Scientist: A phenylalanine on one of the target's helices sits amid the surface this 92-residue minibinder covers. The target is the bacterial UPF0102 protein XF_0554.

Target sequence: MLNRRECGAAVEVAARRHLERAGLRWLASNVCFRGGELDLVMYDVMSVVFVEVRYRQQENHGSAAQSVDRRKRRKLVMAAQLFLQRHPFLAQVPCRFDVVEGAGRPLQLHWIRDAFRLDDC

Starting binder: MSLVERVEALLREVEPAVRARSVEALGEIKGRFLKEDGLDLALPDDEMLSTLNGVEVFVEVIVRKYEQKYGAPPEEVAEARRKIREVFRRLR

Predicted starting complex, target first:
Amino acid sequence: MLNRRECGAAVEVAARRHLERAGLRWLASNVCFRGGELDLVMYDVMSVVFVEVRYRQQENHGSAAQSVDRRKRRKLVMAAQLFLQRHPFLAQVPCRFDVVEGAGRPLQLHWIRDAFRLDDC
Amino acid sequence: MSLVERVEALLREVEPAVRARSVEALGEIKGRFLKEDGLDLALPDDEMLSTLNGVEVFVEVIVRKYEQKYGAPPEEVAEARRKIREVFRRLR
Repeated sequence: MLNRRECGAAVEVAARRHLERAGLRWLASNVCFRGGELDLVMYDVMSVVFVEVRYRQQENHGSAAQSVDRRKRRKLVMAAQLFLQRHPFLAQVPCRFDVVEGAGRPLQLHWIRDAFRLDDC
Repeated sequence: MSLVERVEALLREVEPAVRARSVEALGEIKGRFLKEDGLDLALPDDEMLSTLNGVEVFVEVIVRKYEQKYGAPPEEVAEARRKIREVFRRLR
């Protein structure tokens, strides 16, 4: 049985591969700023896509993909803004926030496109 | 000149620069292309230009900005993007 850290890393690898198979291009992983972190930064032809990757141990805890709370969203927006300041070229393109939730054995992924927007603060 | 022709011209210069791993050459290509079409874009940093994915995104964003400024029929945009995907598939 994988511990929580090992499950998180495995889900993140699986999420990246899933998104790559869907045609997204990987730009960065685990980008850390003082106030927050970005799990994956991807590009789809039209947008920079910031992806939050979550693992759900059991379904009776609800779907993490549907309940990124306001505090977490604010941290993700702040981290995305700092990332775009570091890469001004990308700031000239629309961005969105997606969620990938992994659950179960074998691992199953649920991808929620456009889970929230940059201005949802 | 059509969007497809502009993209073909860009790709003819980008492909050799990627094969040569020349971030400097990529920088010169981007500067010239932006100036020639009047595109006012912040330049990608060297970190972006040092990876194949970063260069592919750079080319895609140029296409987007050209389309925004000058317009293009949807079928030309689709063809331009197919050409980009084909070149970068060969480079991988």

Colleague: Every structure and outcome here is predicted, and none comes from measurement.

Scientist: Binder Glu56 forms a salt bridge with target Arg25, and binder Val61 nestles against target Tyr43, Phe89 and Val93. Which way does affinity move with Glu56→Gln + Val61→Lys?

Colleague: Sharply downward, in the prediction, and no reliable bound arrangement emerges. Burying a charge in a greasy patch is a likely cause, though losing the salt bridge may contribute.

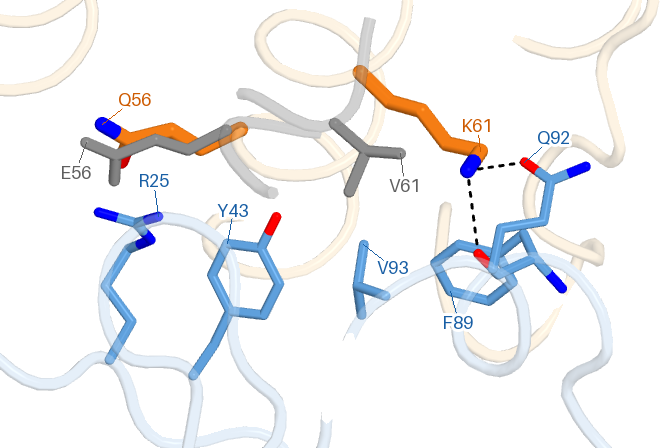
Val61→Lys + Glu56→Gln near target Arg25, Tyr43, Phe89 and Val93, with old side chains gray, new ones orange and target residues blue. Dashes in these pictures mark polar contacts in a single prediction; the discussion ignores those that don't recur across predictions.

Scientist: In the binder's loops, Leu41 touches target Gln92, and Arg92 lies against the like-charged target Arg25. What does Leu41→Lys + Arg92→Glu do to binding?

Colleague: Nothing notable; predicted binding holds steady. Neither new residue keeps a stable contact, so reversing the charge yields no salt bridge.

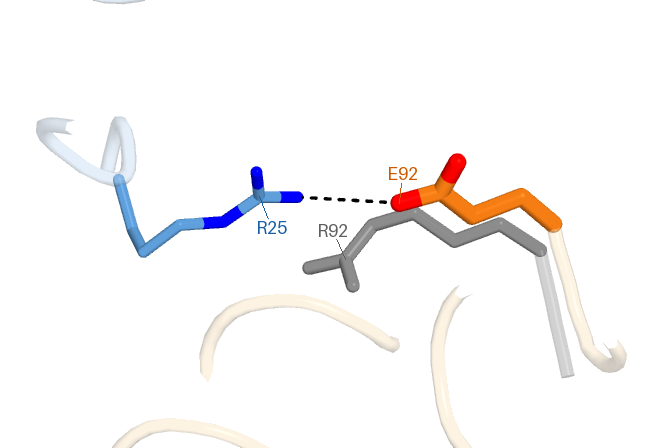
Arg92→Glu beside target Arg25.

Scientist: Binder Asp45 hydrogen-bonds to target His87. What's the outcome of Asp45→Trp + Glu56→Gln, which also alters the partner of target Arg25?

Colleague: A predicted reduction. Trp45 finds no steady partner, and Gln56 touches target Arg25 without a salt bridge, so lost polar links may be responsible. The complex still forms in the model, which points to Lys61 as the first trial's main problem.

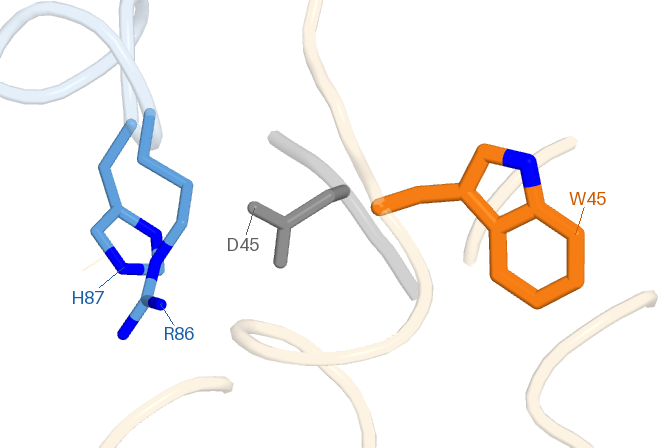
Asp45→Trp near target Arg86 and His87.

Scientist: Binder Val7 has no steady target contact, while Arg64, on helix 4, touches target Pro94. Is Val7→Ile + Arg64→Tyr worth pursuing?

Colleague: Yes, it is predicted to bind better and becomes the current lead. Tyr64 covers target Met46, Val93 and Pro94, although hydrogen bonds to target His87 and Gln92 disappear elsewhere. The ring probably suits this nonpolar patch, but Ile7, still off the interface, could help internally.

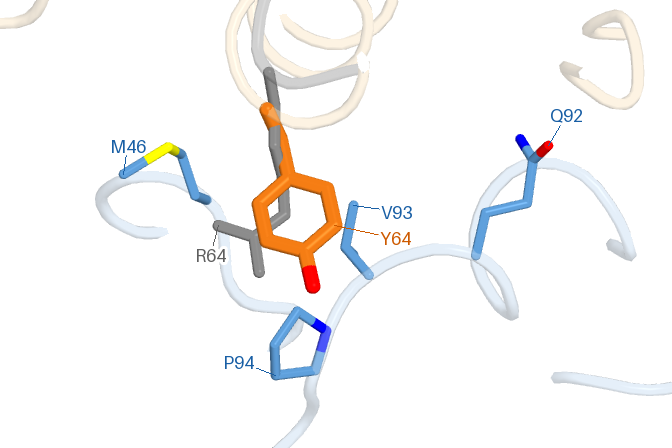
Arg64→Tyr near target Met46, Val93 and Pro94.

Scientist: Binder Lys65 now grazes target Gln92, and binder Arg81 rests on target Val45. Does Lys65→Gln + Arg81→Asn gain affinity?

Colleague: No, computed affinity is essentially unchanged. Gln65 hydrogen-bonds to the backbone of target Gln92, while the shorter Asn81 hardly reaches target Val45 and Met46. Gain and loss may cancel.

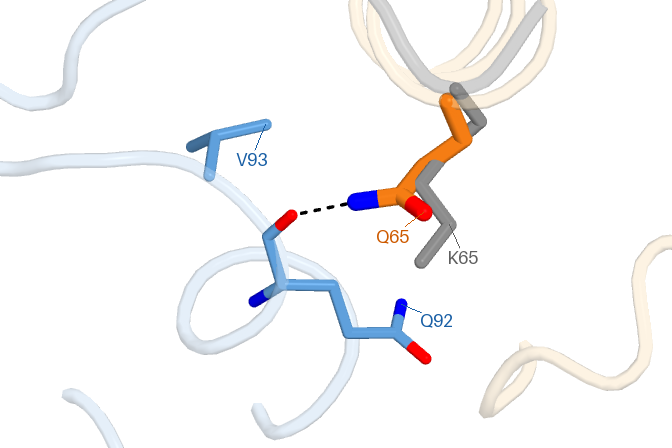
Lys65→Gln near target Gln92 and Val93.

Scientist: Binder Leu41 lies against target Phe89 and Gln92, with binder Arg81 still on target Val45. Does Leu41→Glu + Arg81→Tyr make a weaker binder?

Colleague: No, modelled binding is about the same. Glu41 lets go of the target, while Tyr81 keeps the Val45 contact, suggesting that a ring can stand in for arginine's long stem.

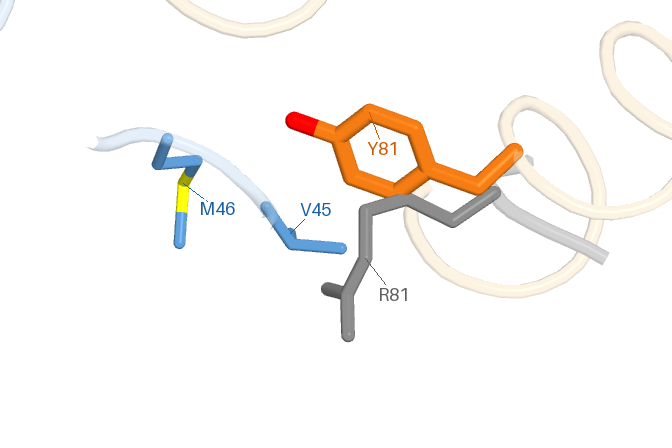
Arg81→Tyr near target Val45 and Met46.

Scientist: Binder Pro44 touches target Phe89, and binder Tyr64 spans target Met46, Val93 and Pro94. Where does affinity go with Pro44→Trp + Tyr64→Ile?

Colleague: Steeply downward, by prediction. Trp44 leaves target Phe89 and only brushes Pro88, Ile64 misses target Pro94, and binder Val61 loses target Tyr43. Packing seems to loosen in several places, and either substitution could be responsible.

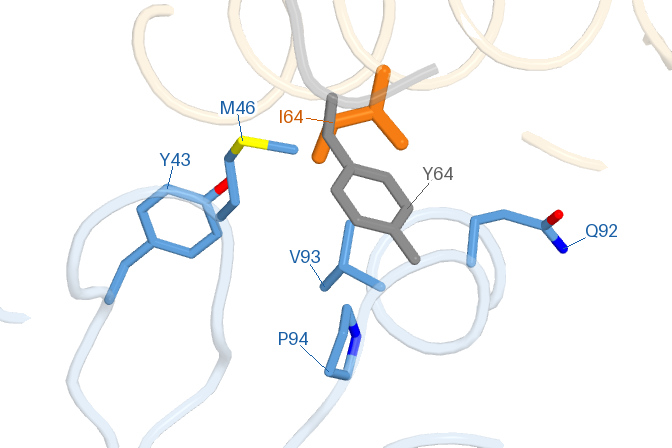
Tyr64→Ile near target Tyr43, Met46, Val93 and Pro94.

Scientist: Binder Ala42 touches target Pro88 and Gln92, with a backbone hydrogen bond to the latter, and binder Glu60 leans on target Tyr43. What does Ala42→Pro + Glu60→Leu do?

Colleague: It strengthens predicted binding, and both join the current lead. Each keeps its packing partners, though Pro42 loses the hydrogen bond, and binder Asp45 regains target His87. Proline may stiffen the loop, or leucine may sit well on the tyrosine ring.

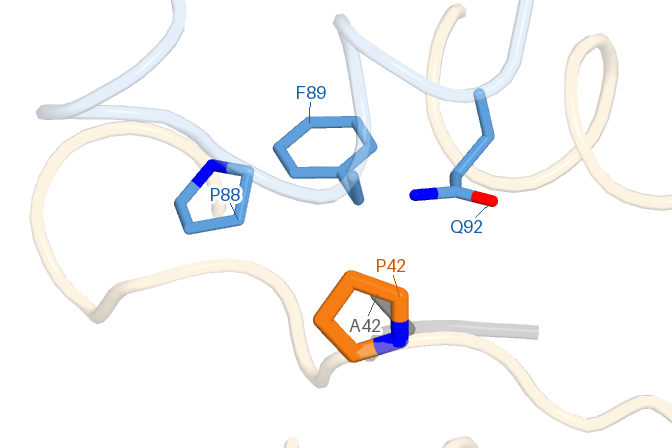
Ala42→Pro near target Pro88, Phe89 and Gln92.

Scientist: Binder Val57 meets target Tyr43, and binder Lys65 meets target Gln92. What's the outcome of Val57→Trp + Lys65→His?

Colleague: A large predicted reduction. Trp57 reaches target Ser47, Val48, Leu90 and Val93 as well, and His65 bonds to the target backbone at Gln92. Yet binder Glu56 and Val61 lose their packing against target Arg25 and Tyr43, respectively. The bulky ring may push helix 4 out of position.

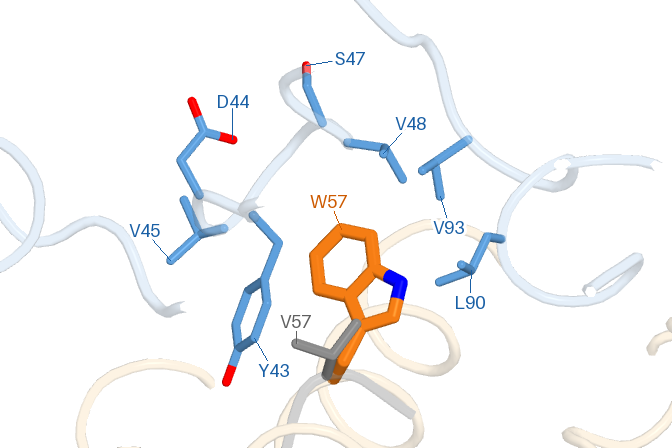
Val57→Trp among target Tyr43, Ser47, Val48, Leu90 and Val93.

Scientist: Binder Gly54 just brushes target Leu27, and binder Arg81 sits on target Val45. Is Gly54→Ala + Arg81→Lys worth pursuing?

Colleague: No, it is expected to bind worse. Both positions keep their contacts, although binder Val61 slips off target Phe89. The contacts don't reveal which substitution is to blame.

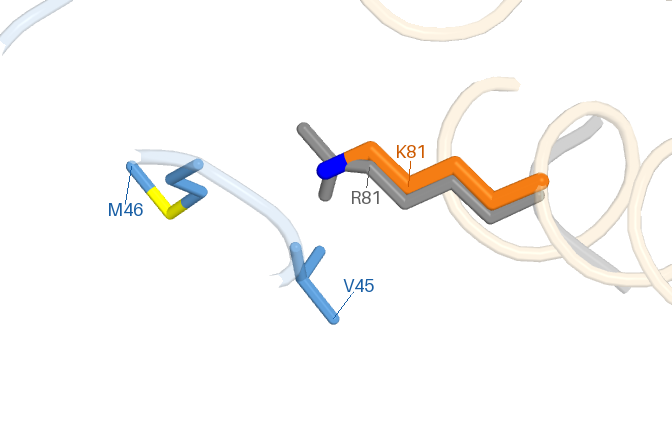
Arg81→Lys near target Val45 and Met46.

Scientist: Binder Glu47 skims target Arg86 and His87. With that same substitution beside target Val45, does Glu47→Ser + Arg81→Lys gain affinity?

Colleague: No, it reduces computed affinity. Ser47 skims only target His87, Lys81 stays on target Val45, and binder Lys65 comes off target Gln92. Lys81 is common to both setbacks, which makes it suspect without isolating it.

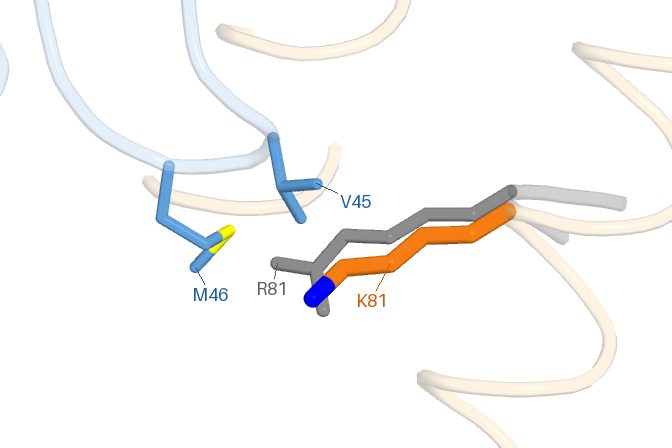
Arg81→Lys beside target Val45 and Met46.

Scientist: Binder Val61 fits among target Tyr43, Phe89 and Val93, and binder Arg81 remains on target Val45. Does Val61→Leu + Arg81→Lys make a weaker binder?

Colleague: Yes, far weaker in the model. Leu61 loses target Tyr43, Lys81 scarcely reaches the target, and binder Tyr64 leaves target Pro94. The drop exceeds those of the other Lys81 trials, suggesting that leucine's shape fits poorly.

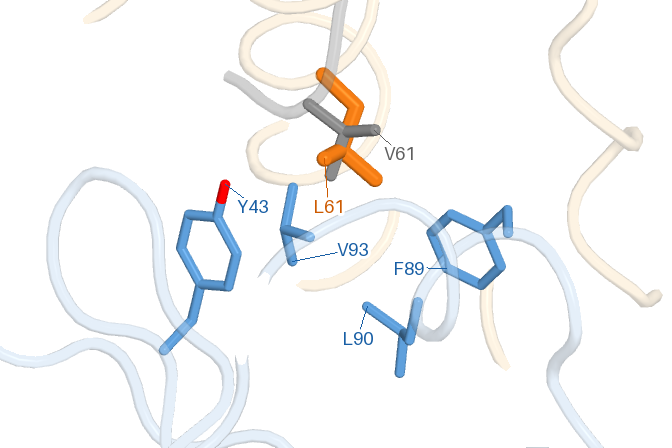
Val61→Leu among target Tyr43, Phe89, Leu90 and Val93.

Scientist: Binder Met48 lies on target Phe89 and Leu90, and binder Leu60 on target Tyr43. Which way does affinity move with Met48→Arg + Leu60→Arg?

Colleague: Far downward, according to the prediction, with no dependable docking. Long, charged side chains presumably suit these hydrophobic surfaces badly, though their effects can't be separated.

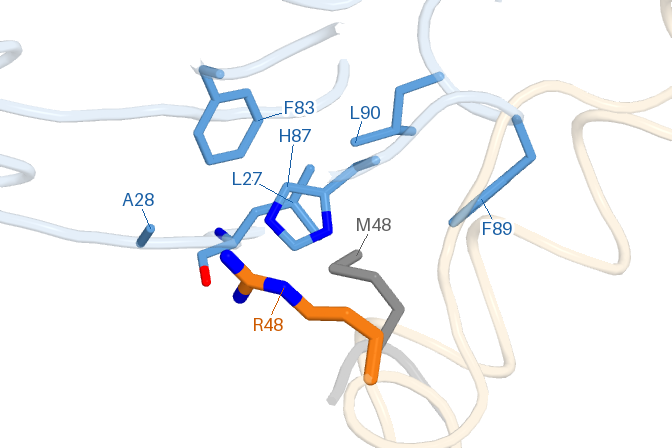
Met48→Arg, laid onto the earlier design's pose, near target Phe83, His87, Phe89 and Leu90.

Scientist: Binder Pro42 touches target Pro88 and Gln92, and binder Leu60 still meets target Tyr43. What does Pro42→Ile + Leu60→Asp do?

Colleague: Little; predicted binding holds steady. Ile42 restores the backbone hydrogen bond to target Gln92, and Asp60 bonds to target Tyr43 and the backbone of Met46, perhaps offsetting contacts lost elsewhere. Position 60 apparently tolerates a charge that finds partners.

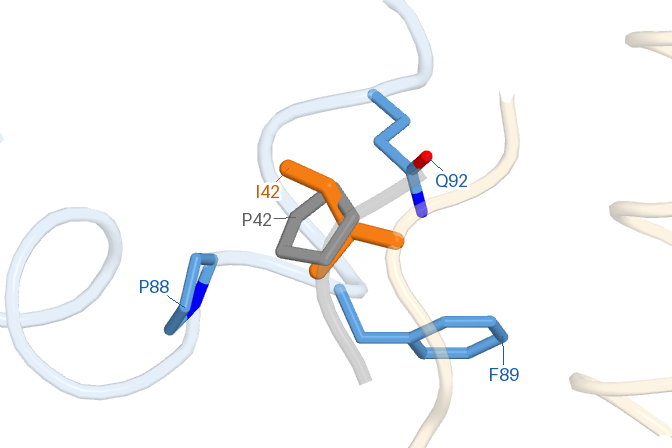
Pro42→Ile near target Pro88, Phe89 and Gln92.

Scientist: Binder Lys30 and Ser50, on helices 2 and 3, have no stable target contacts. What's the outcome of Lys30→Phe + Ser50→Gly?

Colleague: A predicted improvement, making this the current lead. Neither new residue engages the target, while binder Lys65 gains a hydrogen bond to target Gln92 and binder Asp45 loses its bond to target His87. The contacts don't explain the gain; an effect on the binder's fold is possible.

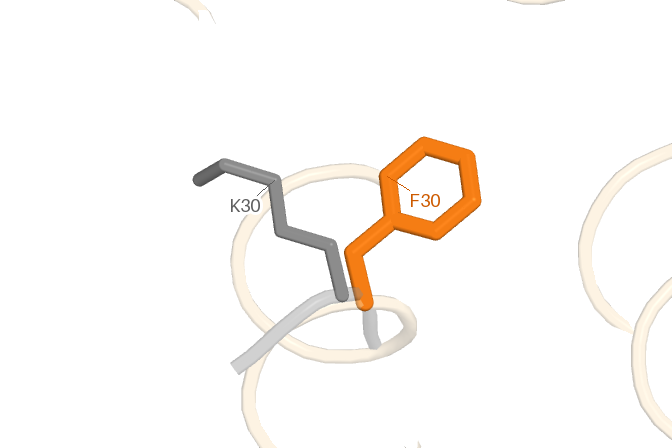
Lys30→Phe, with no target residue close enough to draw.

Scientist: Binder Val61 touches target Tyr43, Phe89 and Val93, and binder Arg92 adjoins target Arg25. Is Val61→Met + Arg92→Trp worth pursuing?

Colleague: No, it is predicted to bind worse. Met61 adds target Leu90, but Trp92 has no steady contact, and binder Asn53 comes off target Arg25. The longer methionine may shift its neighbours, or removing Arg92 may carry a cost here.

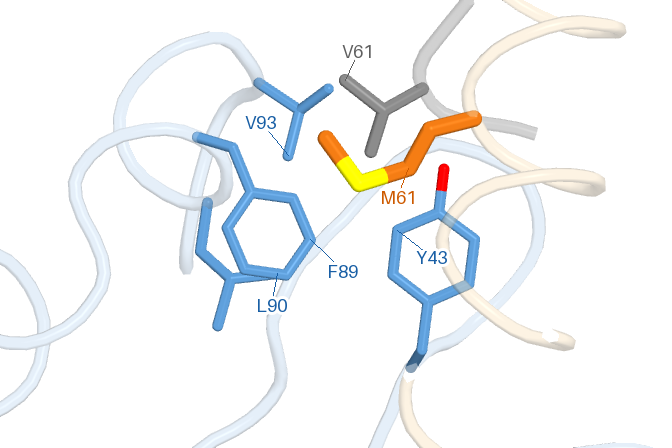
Val61→Met among target Tyr43, Phe89, Leu90 and Val93.

Scientist: Binder Leu41 touches target Phe89 and Gln92, while binder Arg85 hydrogen-bonds to the target backbone at Gly23 and lies near target Arg25. Does Leu41→Met + Arg85→Glu gain affinity?

Colleague: No, modelled affinity stays level. Met41 keeps only target Gln92, and Glu85 merely grazes target Arg25. Relief from charge repulsion may balance the lost hydrogen bond.

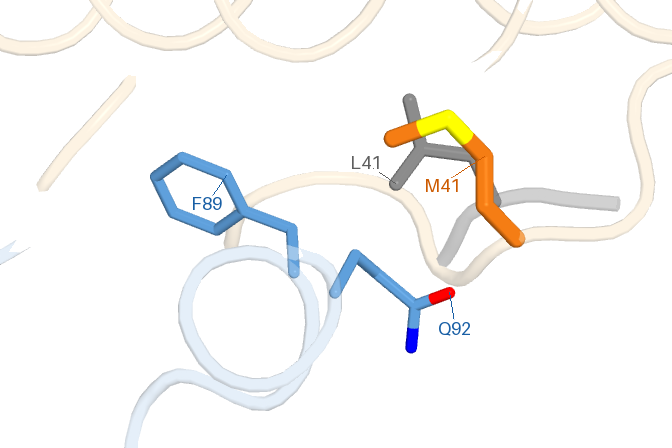
Leu41→Met near target Phe89 and Gln92.

Scientist: Neither Leu39 nor Tyr66 of the binder steadily contacts the target. Does Leu39→Ile + Tyr66→Phe weaken binding?

Colleague: No, predicted binding is much the same. Both remain off the interface, where such conservative substitutions probably matter little.

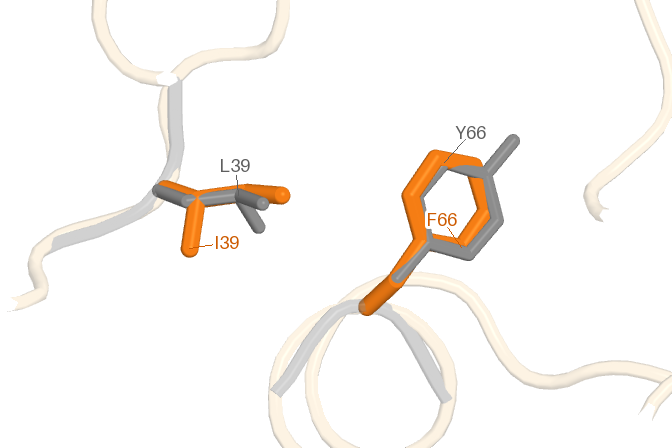
Leu39→Ile + Tyr66→Phe, with no target residue close enough to draw.

Scientist: Val61→Ile + Tyr66→Phe pairs that outlying position with the one facing target Tyr43, Phe89 and Val93. Where does affinity move?

Colleague: Nowhere much, in the prediction. Ile61 keeps those partners and adds target Leu90. Like valine, isoleucine branches next to the backbone, which may explain why it is tolerated when the leucine and methionine variants lose ground.

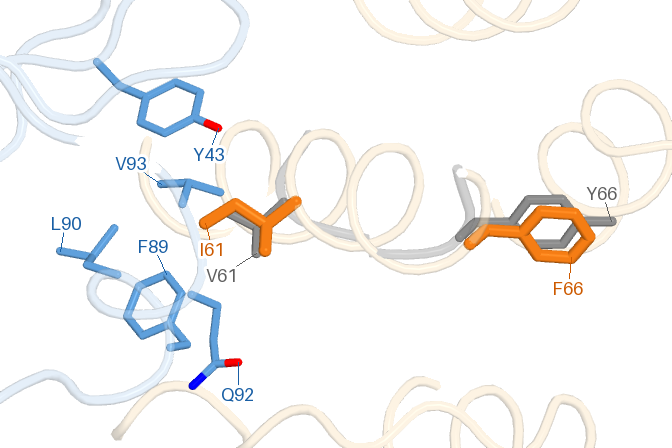
Val61→Ile + Tyr66→Phe with target Tyr43, Phe89, Leu90 and Val93.

Scientist: Which design is best overall?

Colleague: The one carrying Val7→Ile + Lys30→Phe + Ala42→Pro + Ser50→Gly + Glu60→Leu + Arg64→Tyr. It is predicted to bind far better than the start, with a confidently modelled interface.

Final binder: MSLVERIEALLREVEPAVRARSVEALGEIFGRFLKEDGLDLPLPDDEMLGTLNGVEVFVLVIVYKYEQKYGAPPEEVAEARRKIREVFRRLR

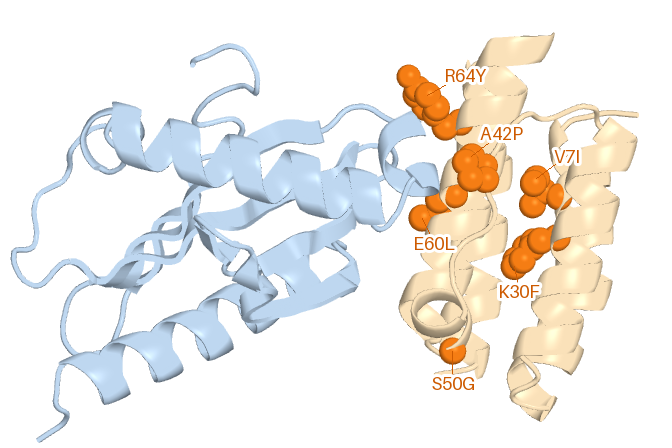
The final complex, with the target pale blue, the binder pale orange and side chains that differ from the start as orange spheres.

Scientist: So what does this target want from a binder?

Colleague: The predictions favor a snug nonpolar fit over target Tyr43, Phe89 and Val93. Binder helix 4 supplies most of it, with a compact Val57, an aromatic Phe58, valine or isoleucine at 61, and a Tyr64 ring reaching target Met46 and Pro94. Binder Pro44 and Met48 close around target Phe89. At the polar edge, binder Glu56 pairs with target Arg25, and binder Asn53 bonds to the backbone of target Trp26.

Binder position 41 is forgiving, 42 accepts proline or isoleucine, and 60 accepts leucine or a hydrogen-bonded aspartate. The predictions disfavor variants with positive charge at 48, 60 or 61, tryptophan at 44, 45 or 57, leucine or methionine at 61, or lysine at 81. Each of these comes from paired substitutions, so individual blame remains an inference.